# Mutating a nanobody against dTDP-4-dehydrorhamnose 3,5-epimerase

The target was this epimerase from an Acidimicrobiaceae bacterium: MKLLREPLPGLLEFEFAIHGDDRGSFRETFNRATLAGFGVGLDIMQDNESWSASRGTIRGLHLQTGEAAQGKLIRVTRGRVLDVALDLRPDSPTHLQHVAIELSDETPGLFWIPAGFAHGFCTLEDDTVMTYKVDAPYDPAAERTIRFDDPELGIDWPIDRADAILSDKDAVAPPLSAYLAEVTA

The starting binder was a 125-residue nanobody: EVQLQASGGGFVQPGGSLRLSCAASGYTSRGFTMGWFRQAPGKEREFVSAISDLKGDTTYYADSVKGRFTISRDNSKNTVYLQMNSLRAEDTATYYCAPSRLVNFVNSAGFYAYWGQGTQVTVSS

The predicted pose of the binder on its target:
């Protein structure tokens, strides 16, 4: 496993060491000691998988606040996504900046999103599978949603809202300004 | 393993043309932004051009090359091209290609990886 870059402070992009032969390939997708060497002290509490049947499915933007805040170690095992991380850490030099990164099974990578970022993605292929490990369990009281297409975010999604497949929660997500007003109150 | 090979450099007179190629093995160009950067001796790598496949082919150019250089992609050959027309002495540099998974920050060399060997372009009379 190799660290490729740190697009914003604390966001880390990794590449797998893939060992191949005529039978196929092998890769290590998680190693606690290796990741700790890069400053990722991940106590895994939960491992999640999402399957999205259709291209143009959007999930997010989501985060958990307070003591339930999550770091997320993300990869795509089938298909392709545009993955987005938004810096919501109040004292960050990159507060309200975002990173948009393509993740796929054809160009496999591993993306670490530390606590304090909101996360979302848009599927670019049918039958897309994302897996991610988190260091805090799901806490619905701490979960916050932010409108994925808020114009203040400047995220260039590959699909218009009218064509996006959204959960009910994501479809009615509040704007960024509502989140910021809450966390500063 | 991703491997990139830049080629097509050479000597050319001012006003001439060259076409650079960036051939990749071990990956498809799908899912990457492909960037061209150049470096003259004693200078840092500077952005030249990039092509992204997120919304079809989206192209980006440094101001210094707009209207003279054209980036393109041939999916059947898994190759990215940089057509350089109206070359000037200031275009003399080693040209490098590299991929990135990022679709924002396309003009920053720090967000590209897998830097291969460059190809020398020399514009001189």
């Amino acid at each position: 496993m190799k660290l490729l870059r740190e697009p914003l402070p604390g966001l880390l992009e990794f590449e797998f060491a893939i060992h191949g032969d005529d039978r196929g390939s092998f890769r290590e997708t998680f190693n606690r000691a290796t990741l700790a060497g890069f400053g990722v002290g991940l106590d895994i509490m939960q491992d999640n998988e999402s399957w999205s049947a259709s291209r143009g499915t959007i999930r997010g933007l989501h985060l958990q606040t307070g003591e339930a805040a999550q770091g997320k170690l993300i990869r795509v095992t089938r298909g392709r996504v545009l993955d987005v991380a938004l810096d919501l850490r109040p004292d960050s030099p990159t507060h309200l900046q975002h990173v948009a990164i393509e993740l796929s099974d054809e160009t496999p990578g591993l993306f670490w999103i530390p606590a304090g970022f909101a996360h979302g993605f848009c599927t670019l292929e049918d039958d897309t599978v994302m897996t991610y490990k988190v260091d805090a369990p799901y806490d619905p009281a701490a979960e916050r949603t932010i409108r994925f297409d808020d114009p203040e975010l400047g995220i260039d999604w590959p699909i218009d809202r009218a064509d996006a497949i959204l959960s009910d929660k994501d479809a009615v997500a509040p704007p960024l300004s509502a989140y910021l007003a809450e966390v500063t109150a | 393993e991703v491997q990139l090979q830049a080629s097509g450099g050479g000597f050319v007179q001012p006003g001439g043309s060259l076409r650079l190629s960036c051939a990749a093995s071990g990956y498809t160009s799908r899912g990457f932004t492909m960037g061209w950067f150049r470096q003259a001796p004693g200078k840092e790598r500077e952005f030249v051009s990039a092509i992204s496949d997120l919304k079809g082919d989206t192209t980006y150019y440094a101001d210094s090359v707009k209207g003279r250089f054209t980036i393109s992609r041939d999916n059947s050959k898994n190759t990215v091209y940089l057509q350089m027309n109206s070359l000037r002495a200031e275009d003399t540099a080693t040209y490098y290609c590299a991929p990135s998974r990022l679709v924002n920050f396309v003009n920053s060399a720090g967000f590209y990886a897998y830097w291969g060997q460059g190809t020398q372009v020399t514009v001189s009379s």

The site comprised target strand residues, including R5, E13, R80, L82 and H98 to L103, and loop residues, including P7, E106, T107, L124 and D156 to D160. Numbering is sequential along each chain and follows no antibody scheme.

Every structure here, and every gain, loss or lack of change, was a computational estimate rather than a measurement. Each step mutated the incumbent, the best design so far, and was compared with it.

## Step 1: F111D

F111D in CDR3 made predicted affinity fall sharply, with no reliable binding pose. The phenylalanine had packed against target R5 and P7, and its backbone had hydrogen-bonded to R5. Aspartate might pair with an arginine, but it probably could not replace the ring's broad nonpolar surface. The starting design remained the incumbent.

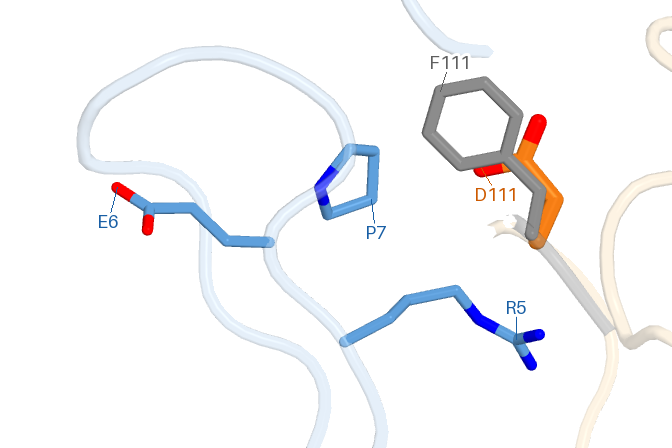
F111D overlaid on the incumbent's pose near target R5 and P7, with the old side chain gray, the new one orange and target residues blue. Here and below, any dashes link polar atoms that lie close in one sampled model; the text counts only contacts that most of the models share.

## Step 2: R30L

With R30L in CDR1, predicted affinity fell steeply, and the binder could not be placed with confidence. The arginine had formed salt bridges with target E106 and E125, despite lying near the positive R80. Leucine cannot pair with these acids, a plausible cost in this pose. R30 was retained.

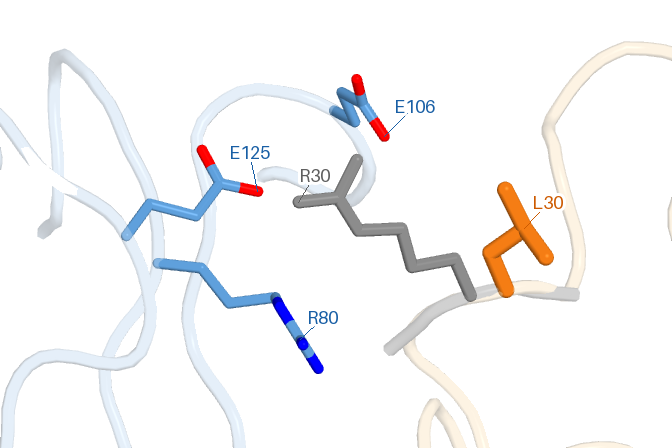
R30L overlaid on the incumbent's pose near target R80, E106 and E125.

## Step 3: N104L and Y114W

Together, N104L and Y114W in CDR3 produced a large fall in predicted affinity and an uncertain pose. N104 had hydrogen-bonded to the target backbone at H98 and A100, which a leucine side chain cannot do. Y114 had packed on target L4 and hydrogen-bonded to E15, and tryptophan lacks its hydroxyl. Either change could have been responsible, and neither was kept.

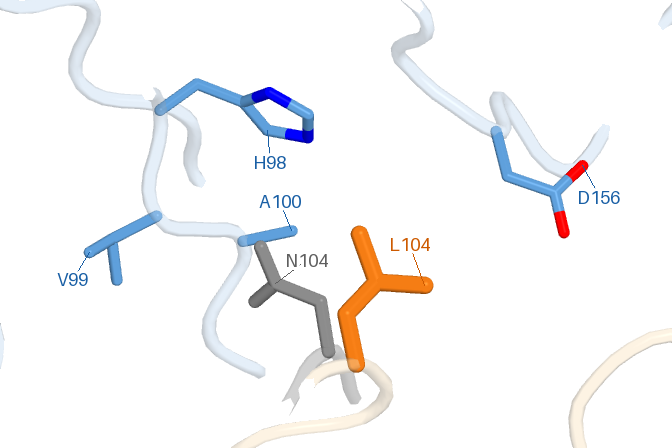
N104L overlaid on the incumbent's pose near target H98, V99 and A100.

## Step 4: L102E and G110L

Predicted affinity fell far below the incumbent's with L102E and G110L in CDR3, and no dependable pose emerged. L102 had rested on target P7 and V99, a nonpolar patch ill suited to a carboxylate. G110 had only grazed target R5, but leucine might have restricted the loop. The pair was discarded with its effects unseparated.

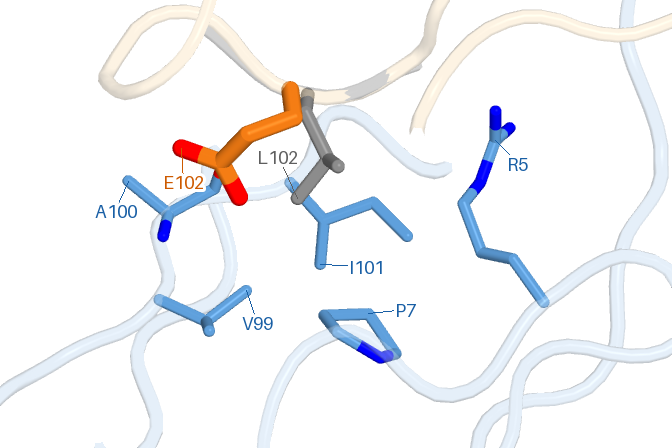
L102E overlaid on the incumbent's pose near target P7, V99 and I101.

## Step 5: R101N

R101N in CDR3 caused a steep fall in predicted affinity, leaving the pose unresolved. The arginine had formed a salt bridge with target E13, packed on I101 and hydrogen-bonded to the backbone of T107 and P108. Its own backbone had paired with that of target E102. Short, neutral asparagine probably lacked the reach to preserve the side-chain contacts, and R101 stayed.

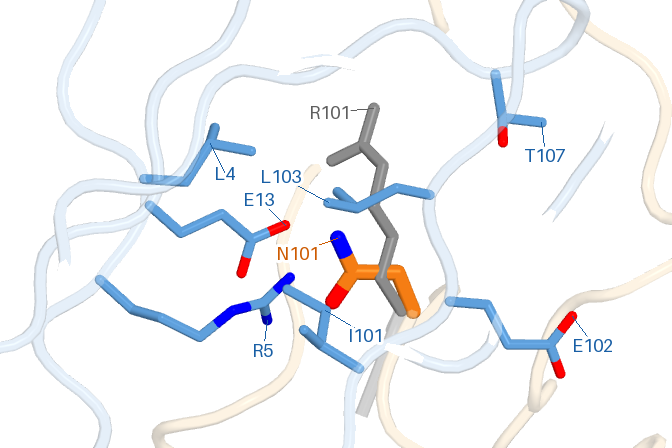
R101N overlaid on the incumbent's pose near target E13, I101, E102 and T107.

## Step 6: K55N, N104Y and F105V

Combining K55N in CDR2 with N104Y and F105V in CDR3 made predicted affinity fall heavily, without a trustworthy pose. K55 had formed a salt bridge with target D156, hydrogen-bonded to the W157 backbone and packed on P158. The mutations removed that charge, replaced N104's compact amide with a bulky ring, and shrank F105, which had only brushed target Q97 to V99. No single cause could be assigned, and all were dropped.

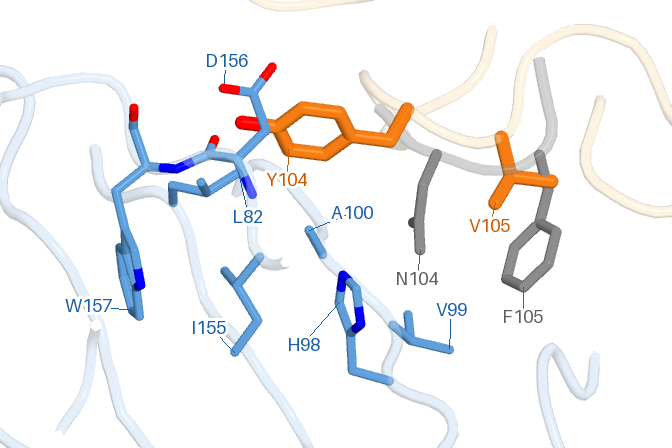
N104Y and F105V overlaid on the incumbent's pose near target H98, V99 and A100.

## Step 7: L54M, S100Q and F111P

L54M in CDR2, with S100Q and F111P in CDR3, gave another large fall in predicted affinity and no credible pose. L54 had packed among target L82, L124 and P158, while S100 had scarcely reached R5. Methionine preserved nonpolar character, whereas proline removed the F111 ring and constrained the backbone. F111P was therefore a plausible but unproven cause. The incumbent stood.

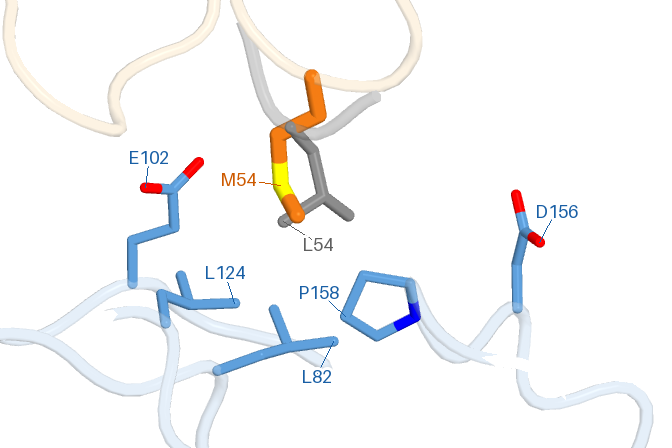
L54M overlaid on the incumbent's pose near target L82, L124 and P158.

## Step 8: G31N

After G31N in CDR1, predicted affinity fell sharply and the pose became uncertain. The glycine had made only glancing contact with target R80, E102 and T107, so lost contacts did not explain the result. Asparagine may have disturbed the loop's shape or suited these surroundings poorly. It was not adopted.

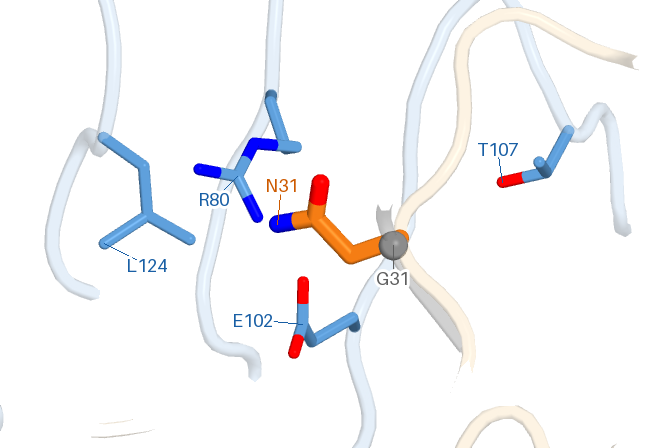
G31N overlaid on the incumbent's pose near target R80, E102, T107 and L124.

## Step 9: L102Y

L102Y in CDR3 made predicted affinity rise. Tyrosine kept the leucine's packing on target P7 and V99, extended it to R5, E13 and I101, and hydrogen-bonded to E13. A ring with a polar tip appeared to suit a nonpolar patch bordered by charges.

Nearby, binder F105 settled onto target V99 and binder R101 no longer lay close to target R5, although F111 lost its backbone hydrogen bond to R5. This variant became the incumbent.

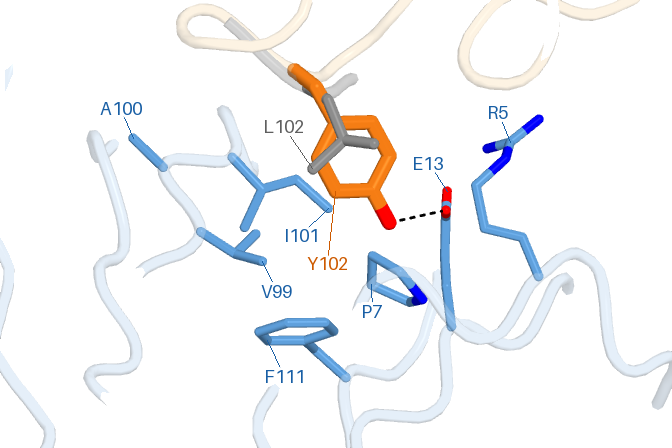
L102Y with target R5, P7, E13, V99 and I101.

## Step 10: K55R

K55R in CDR2 left predicted affinity essentially unchanged. Arginine preserved the lysine's salt bridge with target D156 and its packing on P158. It added a salt bridge with D160, packing on I159 and hydrogen bonds to the backbone of W157 and I159. The richer contacts brought no clear benefit, and the incumbent kept K55.

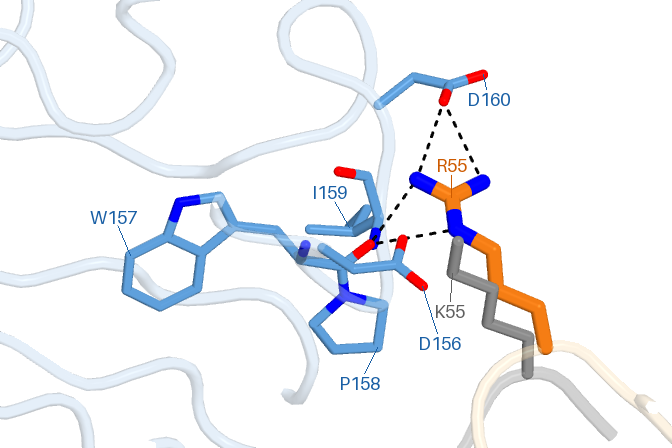
K55R with the target loop from D156 to D160.

## Step 11: T28N, G31L and R101K

Predicted affinity fell steeply when T28N and G31L in CDR1 accompanied R101K in CDR3, and the pose was unreliable. T28 had lain at the fringe of target E106, and G31 at that of R80 and E102. R101 had bridged to target E13 and packed on I101 and T107. Lysine preserves the charge but lacks arginine's flat, hydrogen-bonding head, which may have mattered, though the CDR1 changes confounded the comparison. None was carried forward.

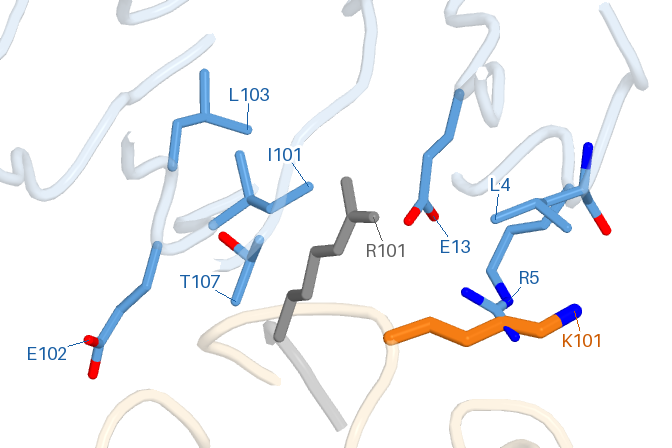
R101K overlaid on the incumbent's pose near target E13, I101 and T107.

## Step 12: F32L, L54W and Y102Q

F32L, L54W and Y102Q, one in each CDR, brought a large fall in predicted affinity with no convincing pose. F32 had packed on target T107, and tryptophan may have crowded L54's place among L82, L124 and P158. Glutamine also removed the Y102 ring that had spanned target P7, V99 and I101. Step 9 made that loss a reasonable suspect without isolating it. The incumbent was unchanged.

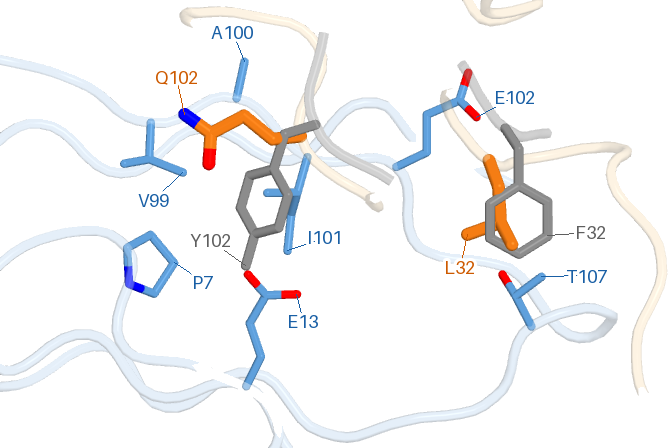
Y102Q and F32L with target P7, E13, V99, I101 and T107.

## Step 13: G31A, F105Y and A113R

With G31A in CDR1 and F105Y and A113R in CDR3, predicted affinity fell markedly and the binder's placement was doubtful. G31 had made little contact, F105 had packed on target V99, and A113 had just reached target R5. An arginine beside R5 could have been repelled, but the added methyl at 31 or hydroxyl at 105 might also have interfered. All were set aside.

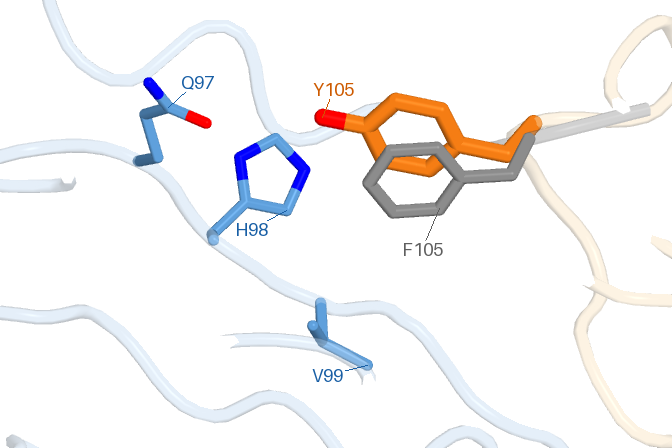
F105Y overlaid on the incumbent's pose near target Q97, H98 and V99.

## Step 14: R101E and F111Y

R101E and F111Y in CDR3 made predicted affinity fall, although a pose persisted. Binder E101 kept the backbone pairing with target E102 and the packing on I101, but lost T107 and faced E13 with a like charge. Y111 kept the packing on target P7 and hydrogen-bonded to its backbone, but lost R5.

Charge reversal was a likely contributor. Yet this pair fared less badly than R101N alone, so charge could not be the whole explanation at 101. Neither mutation was kept.

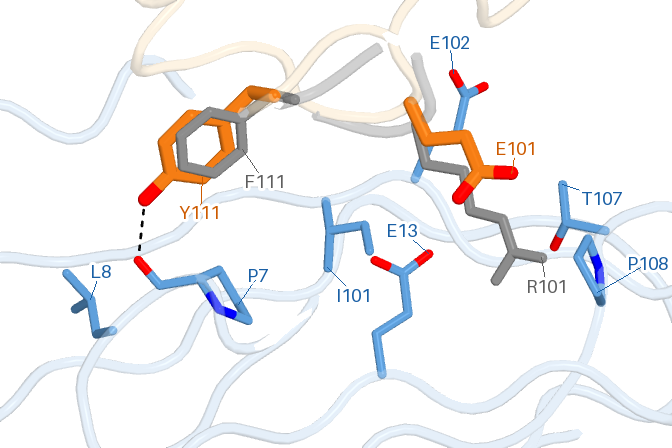
R101E and F111Y with target P7, E13, I101 and E102.

## Step 15: K55R and A113D

When K55R in CDR2 was paired with A113D in CDR3, predicted affinity rose. Binder R55 traded the salt bridge with target D156 for one with D160 and again engaged W157 to I159. D113 turned alanine's marginal contact with target R5 into a salt bridge.

Since K55R alone had been neutral, the aspartate probably supplied the gain, though cooperation remained possible. Both entered the incumbent, despite binder R30 losing its salt bridge with target E106.

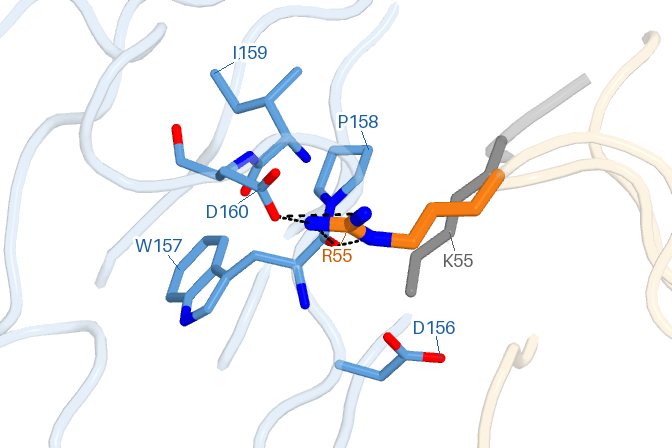
K55R with target D156, W157, P158, I159 and D160.

## Step 16: G31L, F32G and T33I

Predicted affinity rose with G31L, F32G and T33I in CDR1. Unlike the glycine, L31 packed on target E102 and L124, and its backbone hydrogen-bonded to E102. G32 gave up the phenylalanine's backbone hydrogen bond to E102 and its packing on E102 and T107. Position 33 made no persistent contact before or after.

Binder S29 and the R30 backbone also gained hydrogen bonds to target E102, and R30 packed on L124, while L54 lost L82. The loop seemed to have rearranged, perhaps with glycine's flexibility moving from 31 to 32. G31L had also appeared in step 11, so context evidently mattered, and no mutation earned sole credit. All were kept.

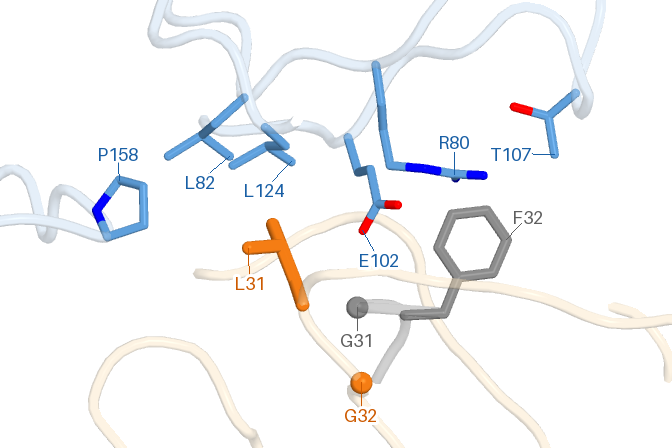
G31L and F32G with target R80, E102, T107 and L124.

## The resulting design

The best design carried G31L, F32G, T33I, K55R, L102Y and A113D. Its predicted affinity was far above the start's, and its interface was modelled with confidence.

Its sequence was: EVQLQASGGGFVQPGGSLRLSCAASGYTSRLGIMGWFRQAPGKEREFVSAISDLRGDTTYYADSVKGRFTISRDNSKNTVYLQMNSLRAEDTATYYCAPSRYVNFVNSAGFYDYWGQGTQVTVSS

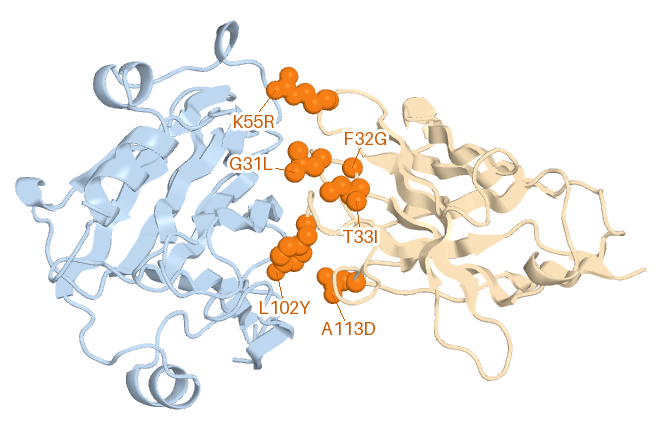
The whole final complex, with the target pale blue, the binder pale orange and side chains differing from the start as orange spheres.

## What this target wants from a binder

The predictions favored a CDR3 running along target H98 to E102, with backbone pairing from binder R101 and V103 and hydrogen bonds from N104. They favored arginine at 101 facing target E13, tyrosine at 102 over P7, V99 and I101, phenylalanine at 111 against R5 and P7, and probably aspartate at 113 opposite R5.

In CDR2, the models retained leucine at 54 against target P158 and accepted lysine or arginine at 55 beside the acidic loop. In CDR1, they favored L31, G32 and I33 as a set, with the loop hydrogen-bonding to target E102 and packing on L124. R30 was worth retaining, although its original salt bridges did not persist.

The clearest changes to avoid were F111D, R30L, R101N and G31N, each of which sharply lowered predicted affinity on its own. Acids at binder 101 or 102, a positive charge at 113 and replacements for N104 were disfavored only in combinations, making those cautions less certain.